# Side-chain changes in a minibinder for a sterol-binding protein

Target, a sterol-binding protein from Actinomycetes: MADVEDVRAALDQVVATLDDVDDATRARIPDIAVAALVRDHSLAVAADLRGGRLTDVRDVDLVAFRAARLRLTMDSDVLLDLVEGRLSFGRAWARGRVKVDAHLRDLFLLRSFL

Starting binder: ESIKEEIIELFKEMIEKLEKEGIEGISKEDIEILKELLEKLKSYDDDDDDIYVGDSDEFQFFIRIFFEVLENQ

In silico complex, binder last:
Amino acid sequence: MADVEDVRAALDQVVATLDDVDDATRARIPDIAVAALVRDHSLAVAADLRGGRLTDVRDVDLVAFRAARLRLTMDSDVLLDLVEGRLSFGRAWARGRVKVDAHLRDLFLLRSFL
Amino acid sequence: ESIKEEIIELFKEMIEKLEKEGIEGISKEDIEILKELLEKLKSYDDDDDDIYVGDSDEFQFFIRIFFEVLENQ
């Protein structure tokens, strides 16, 4: 179980990664509400994916989490492994380490970041 | 081309690669499932690209194979 400071740093790294993508890649990123639930900390964080950037990053309750169009649920160690590149998103999803609530179009458009 | 057409082309490329080269752990039966998913995708209206993939076992299987093929390209 990673501590909350490491979880926050991992989420900040995701934001920073999207800030650095090139214009061609950015143009294909969908404009959608997104959220992550880090189960072992009972921490839900939502954002707006807009113009290829994560904006308005904020802690939310479960009602707001469930309202996001793209929702990821995982434990803190899984989040860190994904962000650090030690675990592929597809394998994590297939093995039940990440729960994914999403639509096919959005996943296709985001495939290079997952 | 539309997003639906791009997804269809990706499925076709995945199936061709799997039939020609194979990938460990992916059987002929798995390939038939992918072909069925491809036909299902082709049958949707152009406005139906909003397919929910949450607790769908079919799409979880597709996602595993999709990333296996991409990682081995």
């Amino acid at each position: 179980m990673a501590d909350v400071e490491d979880v926050r740093a991992a989420l900040d790294q995701v934001v920073a990664t999207l800030d650095d993508v090139d214009d061609a890649t950015r143009a294909r990123i969908p404009d959608i509400a997104v959220a992550a639930l880090v189960r072992d900390h009972s921490l839900a964080v939502a954002a707006d994916l807009r113009g290829g950037r994560l904006t308005d990053v904020r802690d939310v309750d479960l009602v707001a989490f469930r309202a996001a169009r793209l929702r990821l649920t995982m434990d803190s160690d899984v989040l860190l492994d994904l962000v650090e590149g030690r675990l592929s998103f597809g394998r994590a999803w297939a093995r039940g380490r990440v729960k994914v609530d999403a639509h096919l179009r959005d996943l296709f458009l985001l495939r290079s970041f997952l | 081309e539309s997003i639906k057409e791009e997804i269809i082309e990706l499925f076709k490329e995945m199936i061709e690669k799997l039939e020609k080269e194979g990938i460990e752990g992916i059987s002929k039966e798995d390939i038939e499932i992918l072909k069925e998913l491809l036909e299902k995708l082709k049958s949707y209206d152009d406005d139906d690209d909003d397919i929910y993939v949450g607790d769908s076992d079919e799409f979880q299987f597709f996602i595993r194979i999709f990333f296996e093929v991409l990682e081995n390209q």

All structures and binding outcomes here are computed predictions, not assay results.

(1) Binder glutamine 60, which rests against target Trp93 from the third helix, is changed to isoleucine. The variant is predicted to be about as good a binder as the starting design, which remains the baseline. Ile60 touches target Trp93 and Ala94, but binder Glu68 loses its salt bridge to target Arg91, perhaps offsetting the gain.

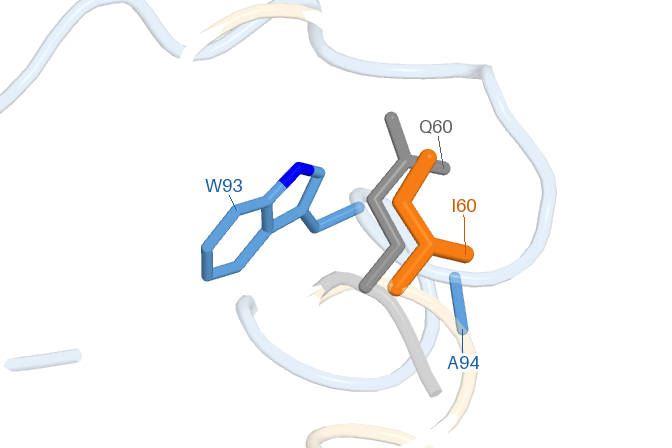
Glutamine 60 to isoleucine beside target Trp93 and Ala94, with the old side chain gray, the new one orange and target residues blue. Here and below, any dashes link polar atoms that lie close in one sampled model; the description keeps to bonds found in a majority of the models.

(2) Two binder loop residues change: aspartate 49 to glutamate and tyrosine 52 to threonine. Asp49 touches target Arg105, while Tyr52 hydrogen-bonds to target Asp101 and lies along Ala102 and His103. The predicted outcome is a steep decline, and the baseline stands. The binder has no reliable modelled placement, so neither change can be singled out.

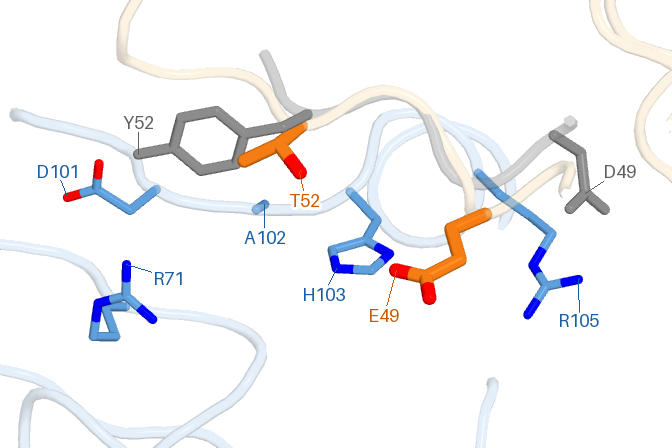
Aspartate 49 to glutamate and tyrosine 52 to threonine, with target Arg71, Asp101, Ala102, His103 and Arg105.

(3) Binder aspartate 48, a loop residue without steady target contact, becomes isoleucine, and arginine 64, touching target Ala94 from the third helix, becomes glutamine. Predicted binding gets better, and both changes enter the baseline. Ile48 reaches target Leu104, and Gln64 meets Trp93 as well as Ala94. Uncharged side chains may suit these nonpolar surfaces, though either change could be responsible.

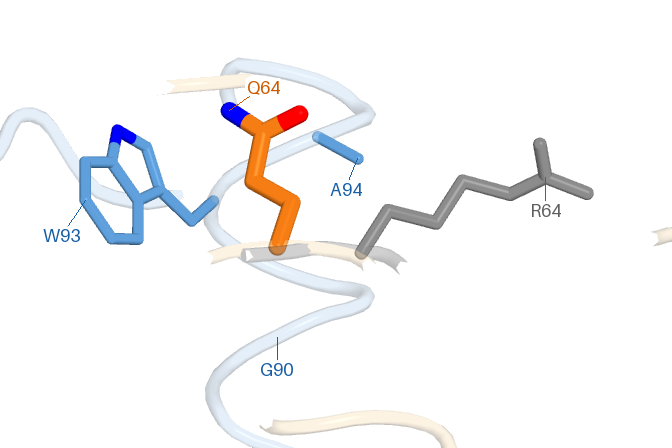
Arginine 64 to glutamine, with target Gly90, Trp93 and Ala94.

(4) In the binder's third helix, phenylalanine 66, lying against target Arg111, is changed to tyrosine. The variant is expected to keep roughly the affinity of the baseline and is not retained. The ring still meets Arg111, and the added hydroxyl finds no evident partner.

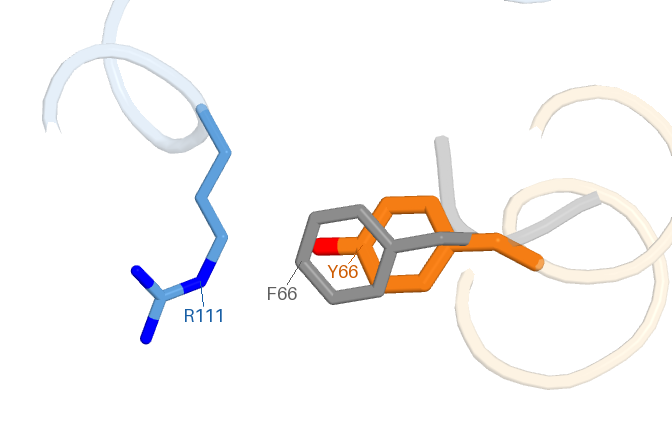
Phenylalanine 66 to tyrosine, with target Arg111.

(5) Isoleucine 51 in the binder's loop is changed to glutamine. The isoleucine both packs against target Leu104 and shares a backbone hydrogen bond with it. With this change, the binder is predicted to hold the target more loosely, so Ile51 stays. The backbone bond survives but the packing disappears, suggesting that a polar amide is a poor neighbor for the leucine.

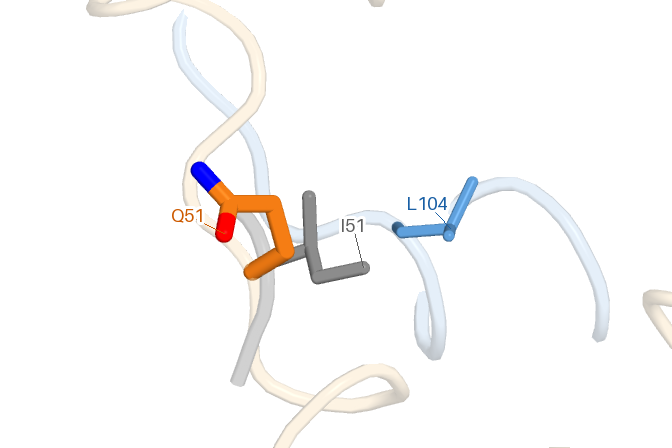
Isoleucine 51 to glutamine, with target Leu104.

(6) Binder isoleucine 63, set against target Trp93 and Leu104 in the third helix, is changed to phenylalanine. This variant is a better predicted binder and becomes the baseline. The ring keeps those partners and extends to target Leu107 and Phe108, probably filling the hydrophobic patch more completely.

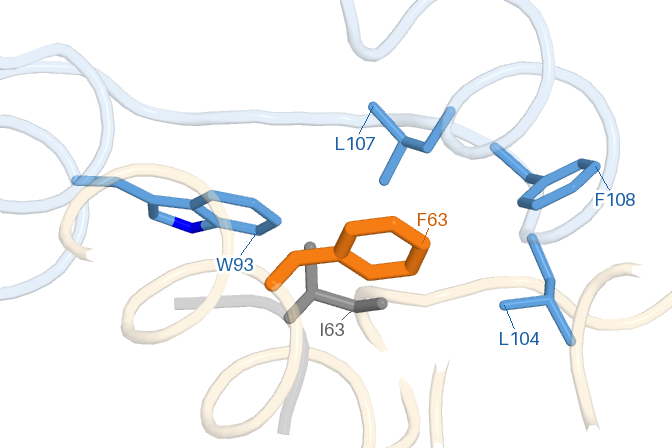
Isoleucine 63 to phenylalanine, with target Trp93, Leu104, Leu107 and Phe108.

(7) Binder glutamate 6 changes to arginine and tyrosine 52 to histidine. Glu6, in the first helix, forms a salt bridge with target Arg28 and touches Phe108; Tyr52 lies along target Asp101 to His103. The computed outcome is a large decline, and both changes are dropped. No dependable complex emerges. Repulsion between binder Arg6 and target Arg28 is plausible, but the histidine may also contribute.

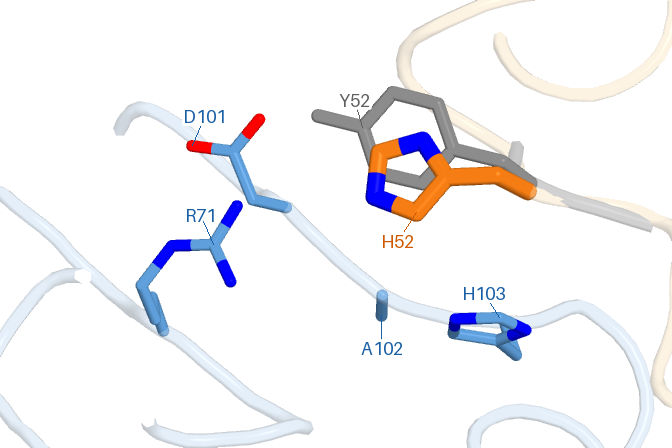
Tyrosine 52 to histidine, with target Arg71, Asp101, Ala102 and His103.

(8) Binder phenylalanine 63, on the hydrophobic patch, becomes methionine, and glutamate 68 becomes leucine. Glu68, also in the third helix, hydrogen-bonds to target Ser88 and pairs with Arg91. Modelled binding improves, giving a new baseline. Met63 keeps target Trp93, Leu104 and Leu107 but leaves Phe108, while Leu68 rests on target Gly90 and Arg91. Nonpolar packing may be worth more than the salt bridge, although the two changes are not separated.

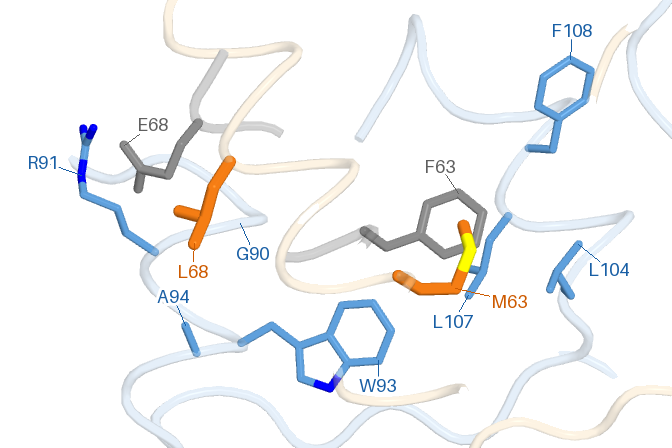
Phenylalanine 63 to methionine and glutamate 68 to leucine, with target Gly90, Arg91, Trp93, Leu104, Leu107 and Phe108.

(9) Leucine 70, which leans on target Arg111 from the binder's third helix, is changed to arginine. The variant is predicted to lose affinity and is set aside. Arg70 exchanges the packing for a hydrogen bond to the backbone of Arg111. In this setting the bond may not repay the lost packing and the proximity of like charges.

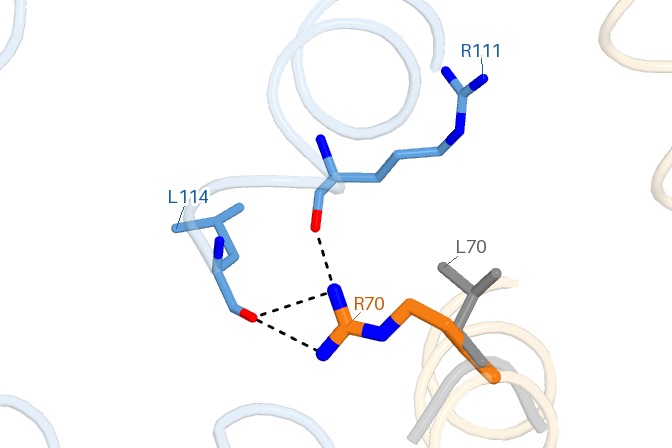
Leucine 70 to arginine, with target Arg111 and Leu114.

(10) Binder aspartate 49 changes to glutamate and glutamine 64 to arginine. Asp49 forms a salt bridge with target Arg105 and backbone hydrogen bonds to Arg69 and His103; Gln64 touches target Trp93. The modelled binder now grips more loosely, and the baseline is kept. Glu49 retains the salt bridge without those backbone bonds, while Arg64 touches Trp93 and Ala94. The longer acid may shift the loop, but the arginine could equally be at fault.

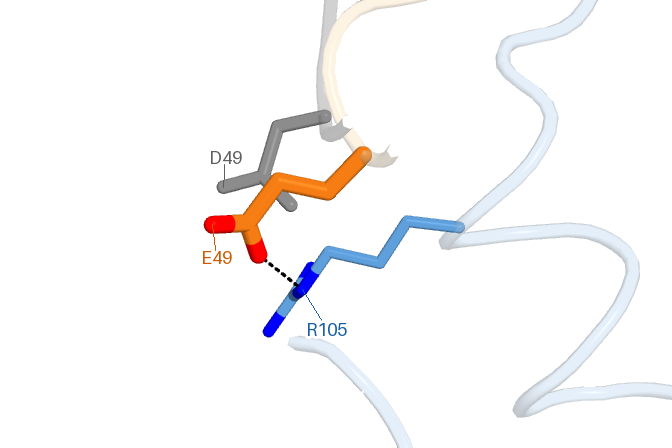
Aspartate 49 to glutamate, with target Arg105.

(11) Binder methionine 63 returns to phenylalanine and glutamine 64 to arginine. Both touch target Trp93, and Met63 also meets Leu104 and Leu107. The variant is predicted to be a far worse binder than the baseline and is discarded. Phe63 keeps the methionine's partners, whereas Arg64 leaves Trp93 for Ala94. Since phenylalanine helped earlier, and Arg64 also appears in variant 10, the arginine is the likelier cause.

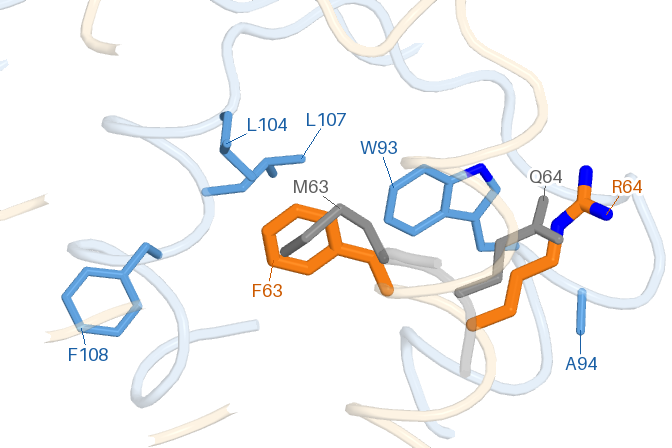
Methionine 63 to phenylalanine and glutamine 64 to arginine, with target Trp93, Ala94, Leu104, Leu107 and Phe108.

(12) Binder glutamine 60, which now hydrogen-bonds to target Trp93 as well as packing against it, is changed to leucine. The predicted result is a sharp decline, so Gln60 stays. Leucine keeps only the packing. The missing bond may matter, but isoleucine was tolerated in the starting design, and the contacts do not fully explain so large a loss.

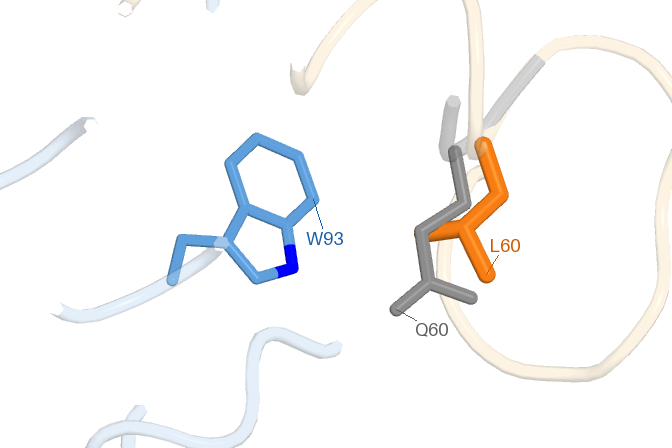
Glutamine 60 to leucine, with target Trp93.

(13) Binder glutamate 71, late in the third helix, is changed to aspartate. The glutamate hydrogen-bonds to target Ser88 and the backbone of Gly90. Predicted binding stays about where it was, as does the baseline. Asp71 keeps the Ser88 bond and pairs with target Arg91, apparently an even trade. Binder Gln60 also loses its bond to Trp93, which argues against that bond being essential.

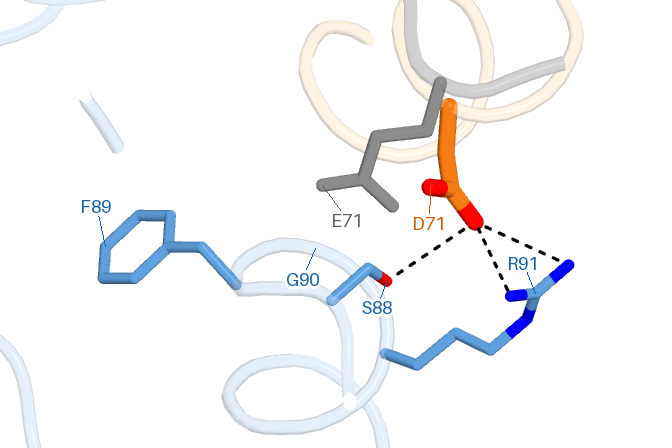
Glutamate 71 to aspartate, with target Ser88, Phe89, Gly90 and Arg91.

(14) Binder tyrosine 52 is changed to threonine, this time alone. The tyrosine hydrogen-bonds to target Arg71 and Asp101 and covers Asp101 to His103. The variant is expected to gain affinity and becomes the baseline. Thr52 touches only His103, but binder Val53 now packs against target Ala102, and binder Asp49 gains a salt bridge to target Arg69. The smaller residue may let the loop settle better. Its poor showing in variant 2 could reflect Glu49 or the earlier baseline.

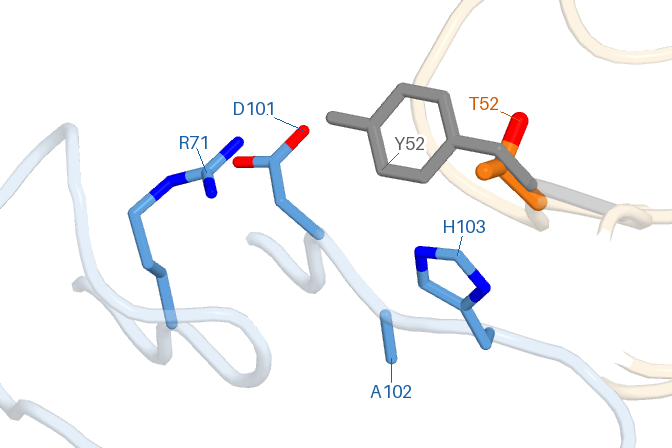
Tyrosine 52 to threonine, with target Arg71, Asp101, Ala102 and His103.

(15) Binder aspartate 57, a loop residue with no lasting target contact, becomes proline, and glutamate 71, bonded to target Ser88 and Gly90, becomes aspartate. The binder is predicted to attach more loosely, and neither change is kept. Pro57 makes no steady contact, and Asp71 keeps only the Ser88 bond. Because Asp71 alone was neutral earlier, proline's constraint on the backbone is the likelier cause.

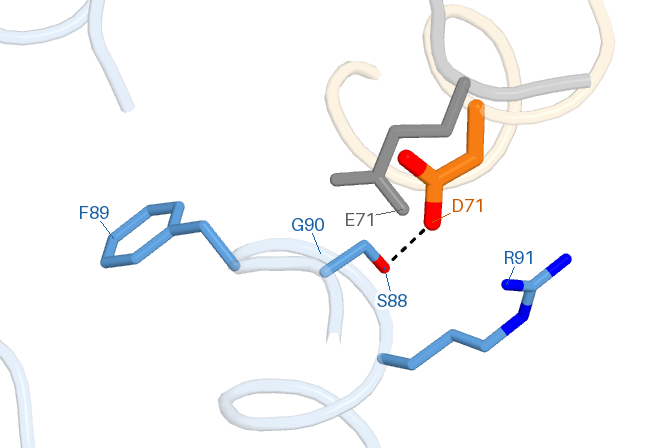
Glutamate 71 to aspartate, with target Ser88, Phe89, Gly90 and Arg91.

(16) Methionine 14 in the binder's first helix becomes glycine, and asparagine 72 in the third becomes leucine. Neither has a steady target contact. The variant is computed to bind about as well as the baseline, which is retained. The new residues also stay off the interface, which probably explains the indifference.

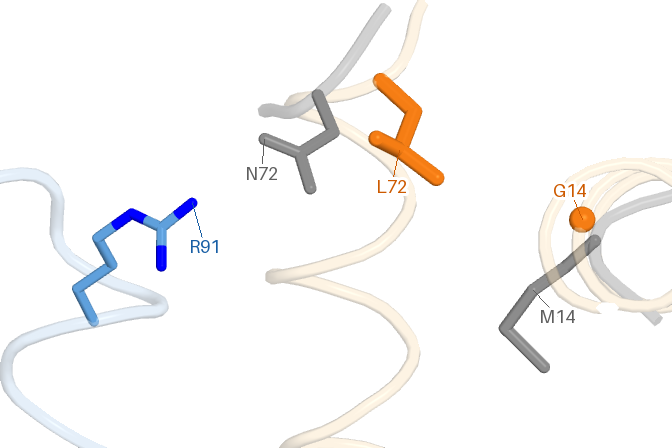
Methionine 14 to glycine and asparagine 72 to leucine, with target Arg91.

(17) Serine 43, clear of the target in the binder's second helix, becomes lysine, and isoleucine 51, packed and backbone-bonded to target Leu104, becomes tryptophan. The predicted outcome is a large decline, and the pair is rejected. Lys43 stays off the target and Trp51 preserves the isoleucine's contacts, but binder Val53 loses touch with Leu104. The bulky indole may crowd the loop, though its effect is not isolated.

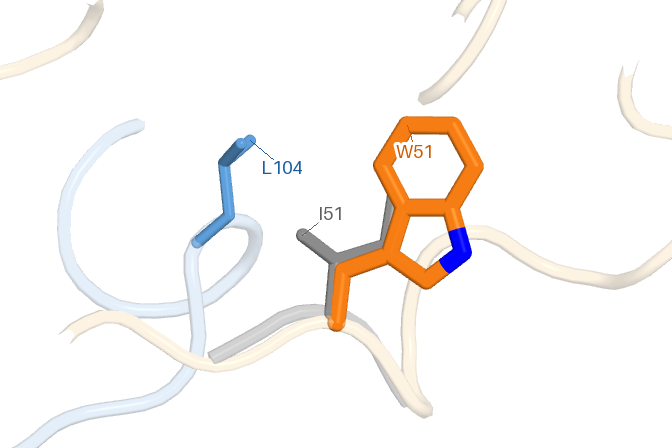
Isoleucine 51 to tryptophan, with target Leu104.

(18) Binder leucine 70, against target Arg111, changes to arginine, and glutamate 71, bonded to target Ser88 and Gly90, to aspartate. Modelled binding holds roughly steady, and the baseline is unchanged. Arg70 hydrogen-bonds to the backbones of target Arg111 and Leu114, while Asp71 keeps the glutamate's partners and adds a bond to Arg91. These additions may offset the cost seen in variant 9, although the baseline also differs.

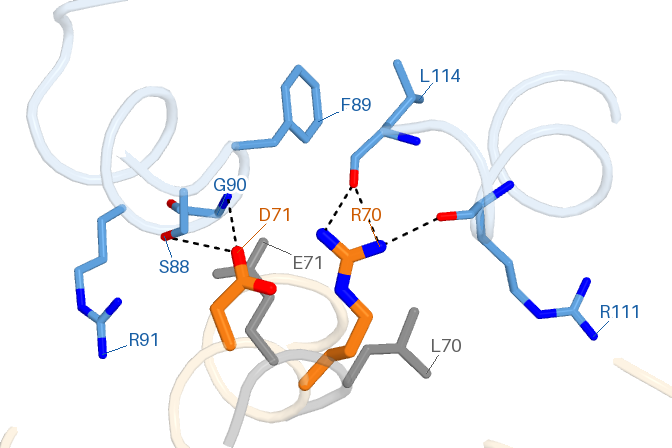
Leucine 70 to arginine and glutamate 71 to aspartate, with target Ser88, Gly90, Arg91, Arg111 and Leu114.

(19) Binder aspartate 50, which only grazes target His103 from the loop, becomes asparagine, and glutamate 71, at target Ser88 and Gly90, again becomes aspartate. The variant is predicted to keep about the same affinity and is not adopted. Asn50 remains marginal, and Asp71 engages target Ser88 and Arg91, suggesting that both positions accept conservative changes.

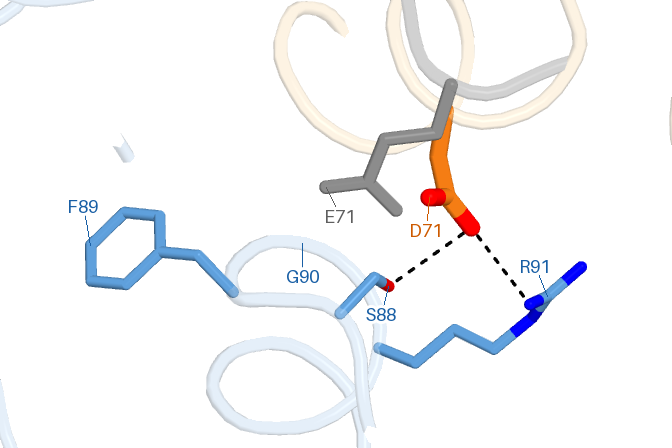
Glutamate 71 to aspartate, with target Ser88, Phe89, Gly90 and Arg91.

The best design overall is variant 14, predicted to bind far better than the start. It carries Ile48, Thr52, Met63, Gln64 and Leu68, and its modelled interface is a confident one.

Final binder: ESIKEEIIELFKEMIEKLEKEGIEGISKEDIEILKELLEKLKSYDDDIDDITVGDSDEFQFFMQIFFLVLENQ

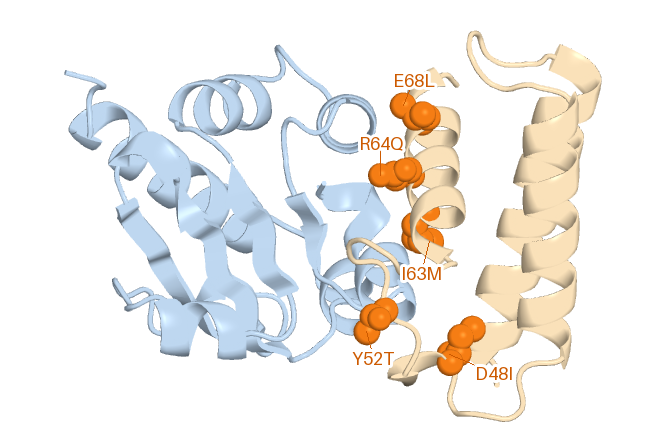
The whole final complex, with the target pale blue, the binder pale orange and the side chains that differ from the start as orange spheres.

The predictions favor a binder that covers the target's hydrophobic patch of Trp93, Leu104, Leu107 and Phe108. Binder Ile7, Leu10, Phe59, Phe66 and Phe67 contribute to this cover, along with a long nonpolar side chain, methionine or phenylalanine, at 63. Nearby, the favored binder residues are glutamine at 60 and 64, and leucine at 68 (alongside Met63) and 70.

In the binder's loop, Ile51 and Val53 form backbone hydrogen bonds with target Leu104 and Ala102. The predictions favor a medium-sized hydrophobic residue at 51 and, in the later design, a small threonine at 52. Around the edge, binder acids meet polar target residues: Glu6 pairs with Arg28, Asp49 with Arg69 and Arg105, and either glutamate or aspartate at 71 bonds to Ser88.

The predictions argue against binder Gln51, Leu60 and Arg70 on its own. Arg6, Glu49, Trp51, His52, Pro57 and a return to Arg64 are also suspect, though each was tested only alongside another change.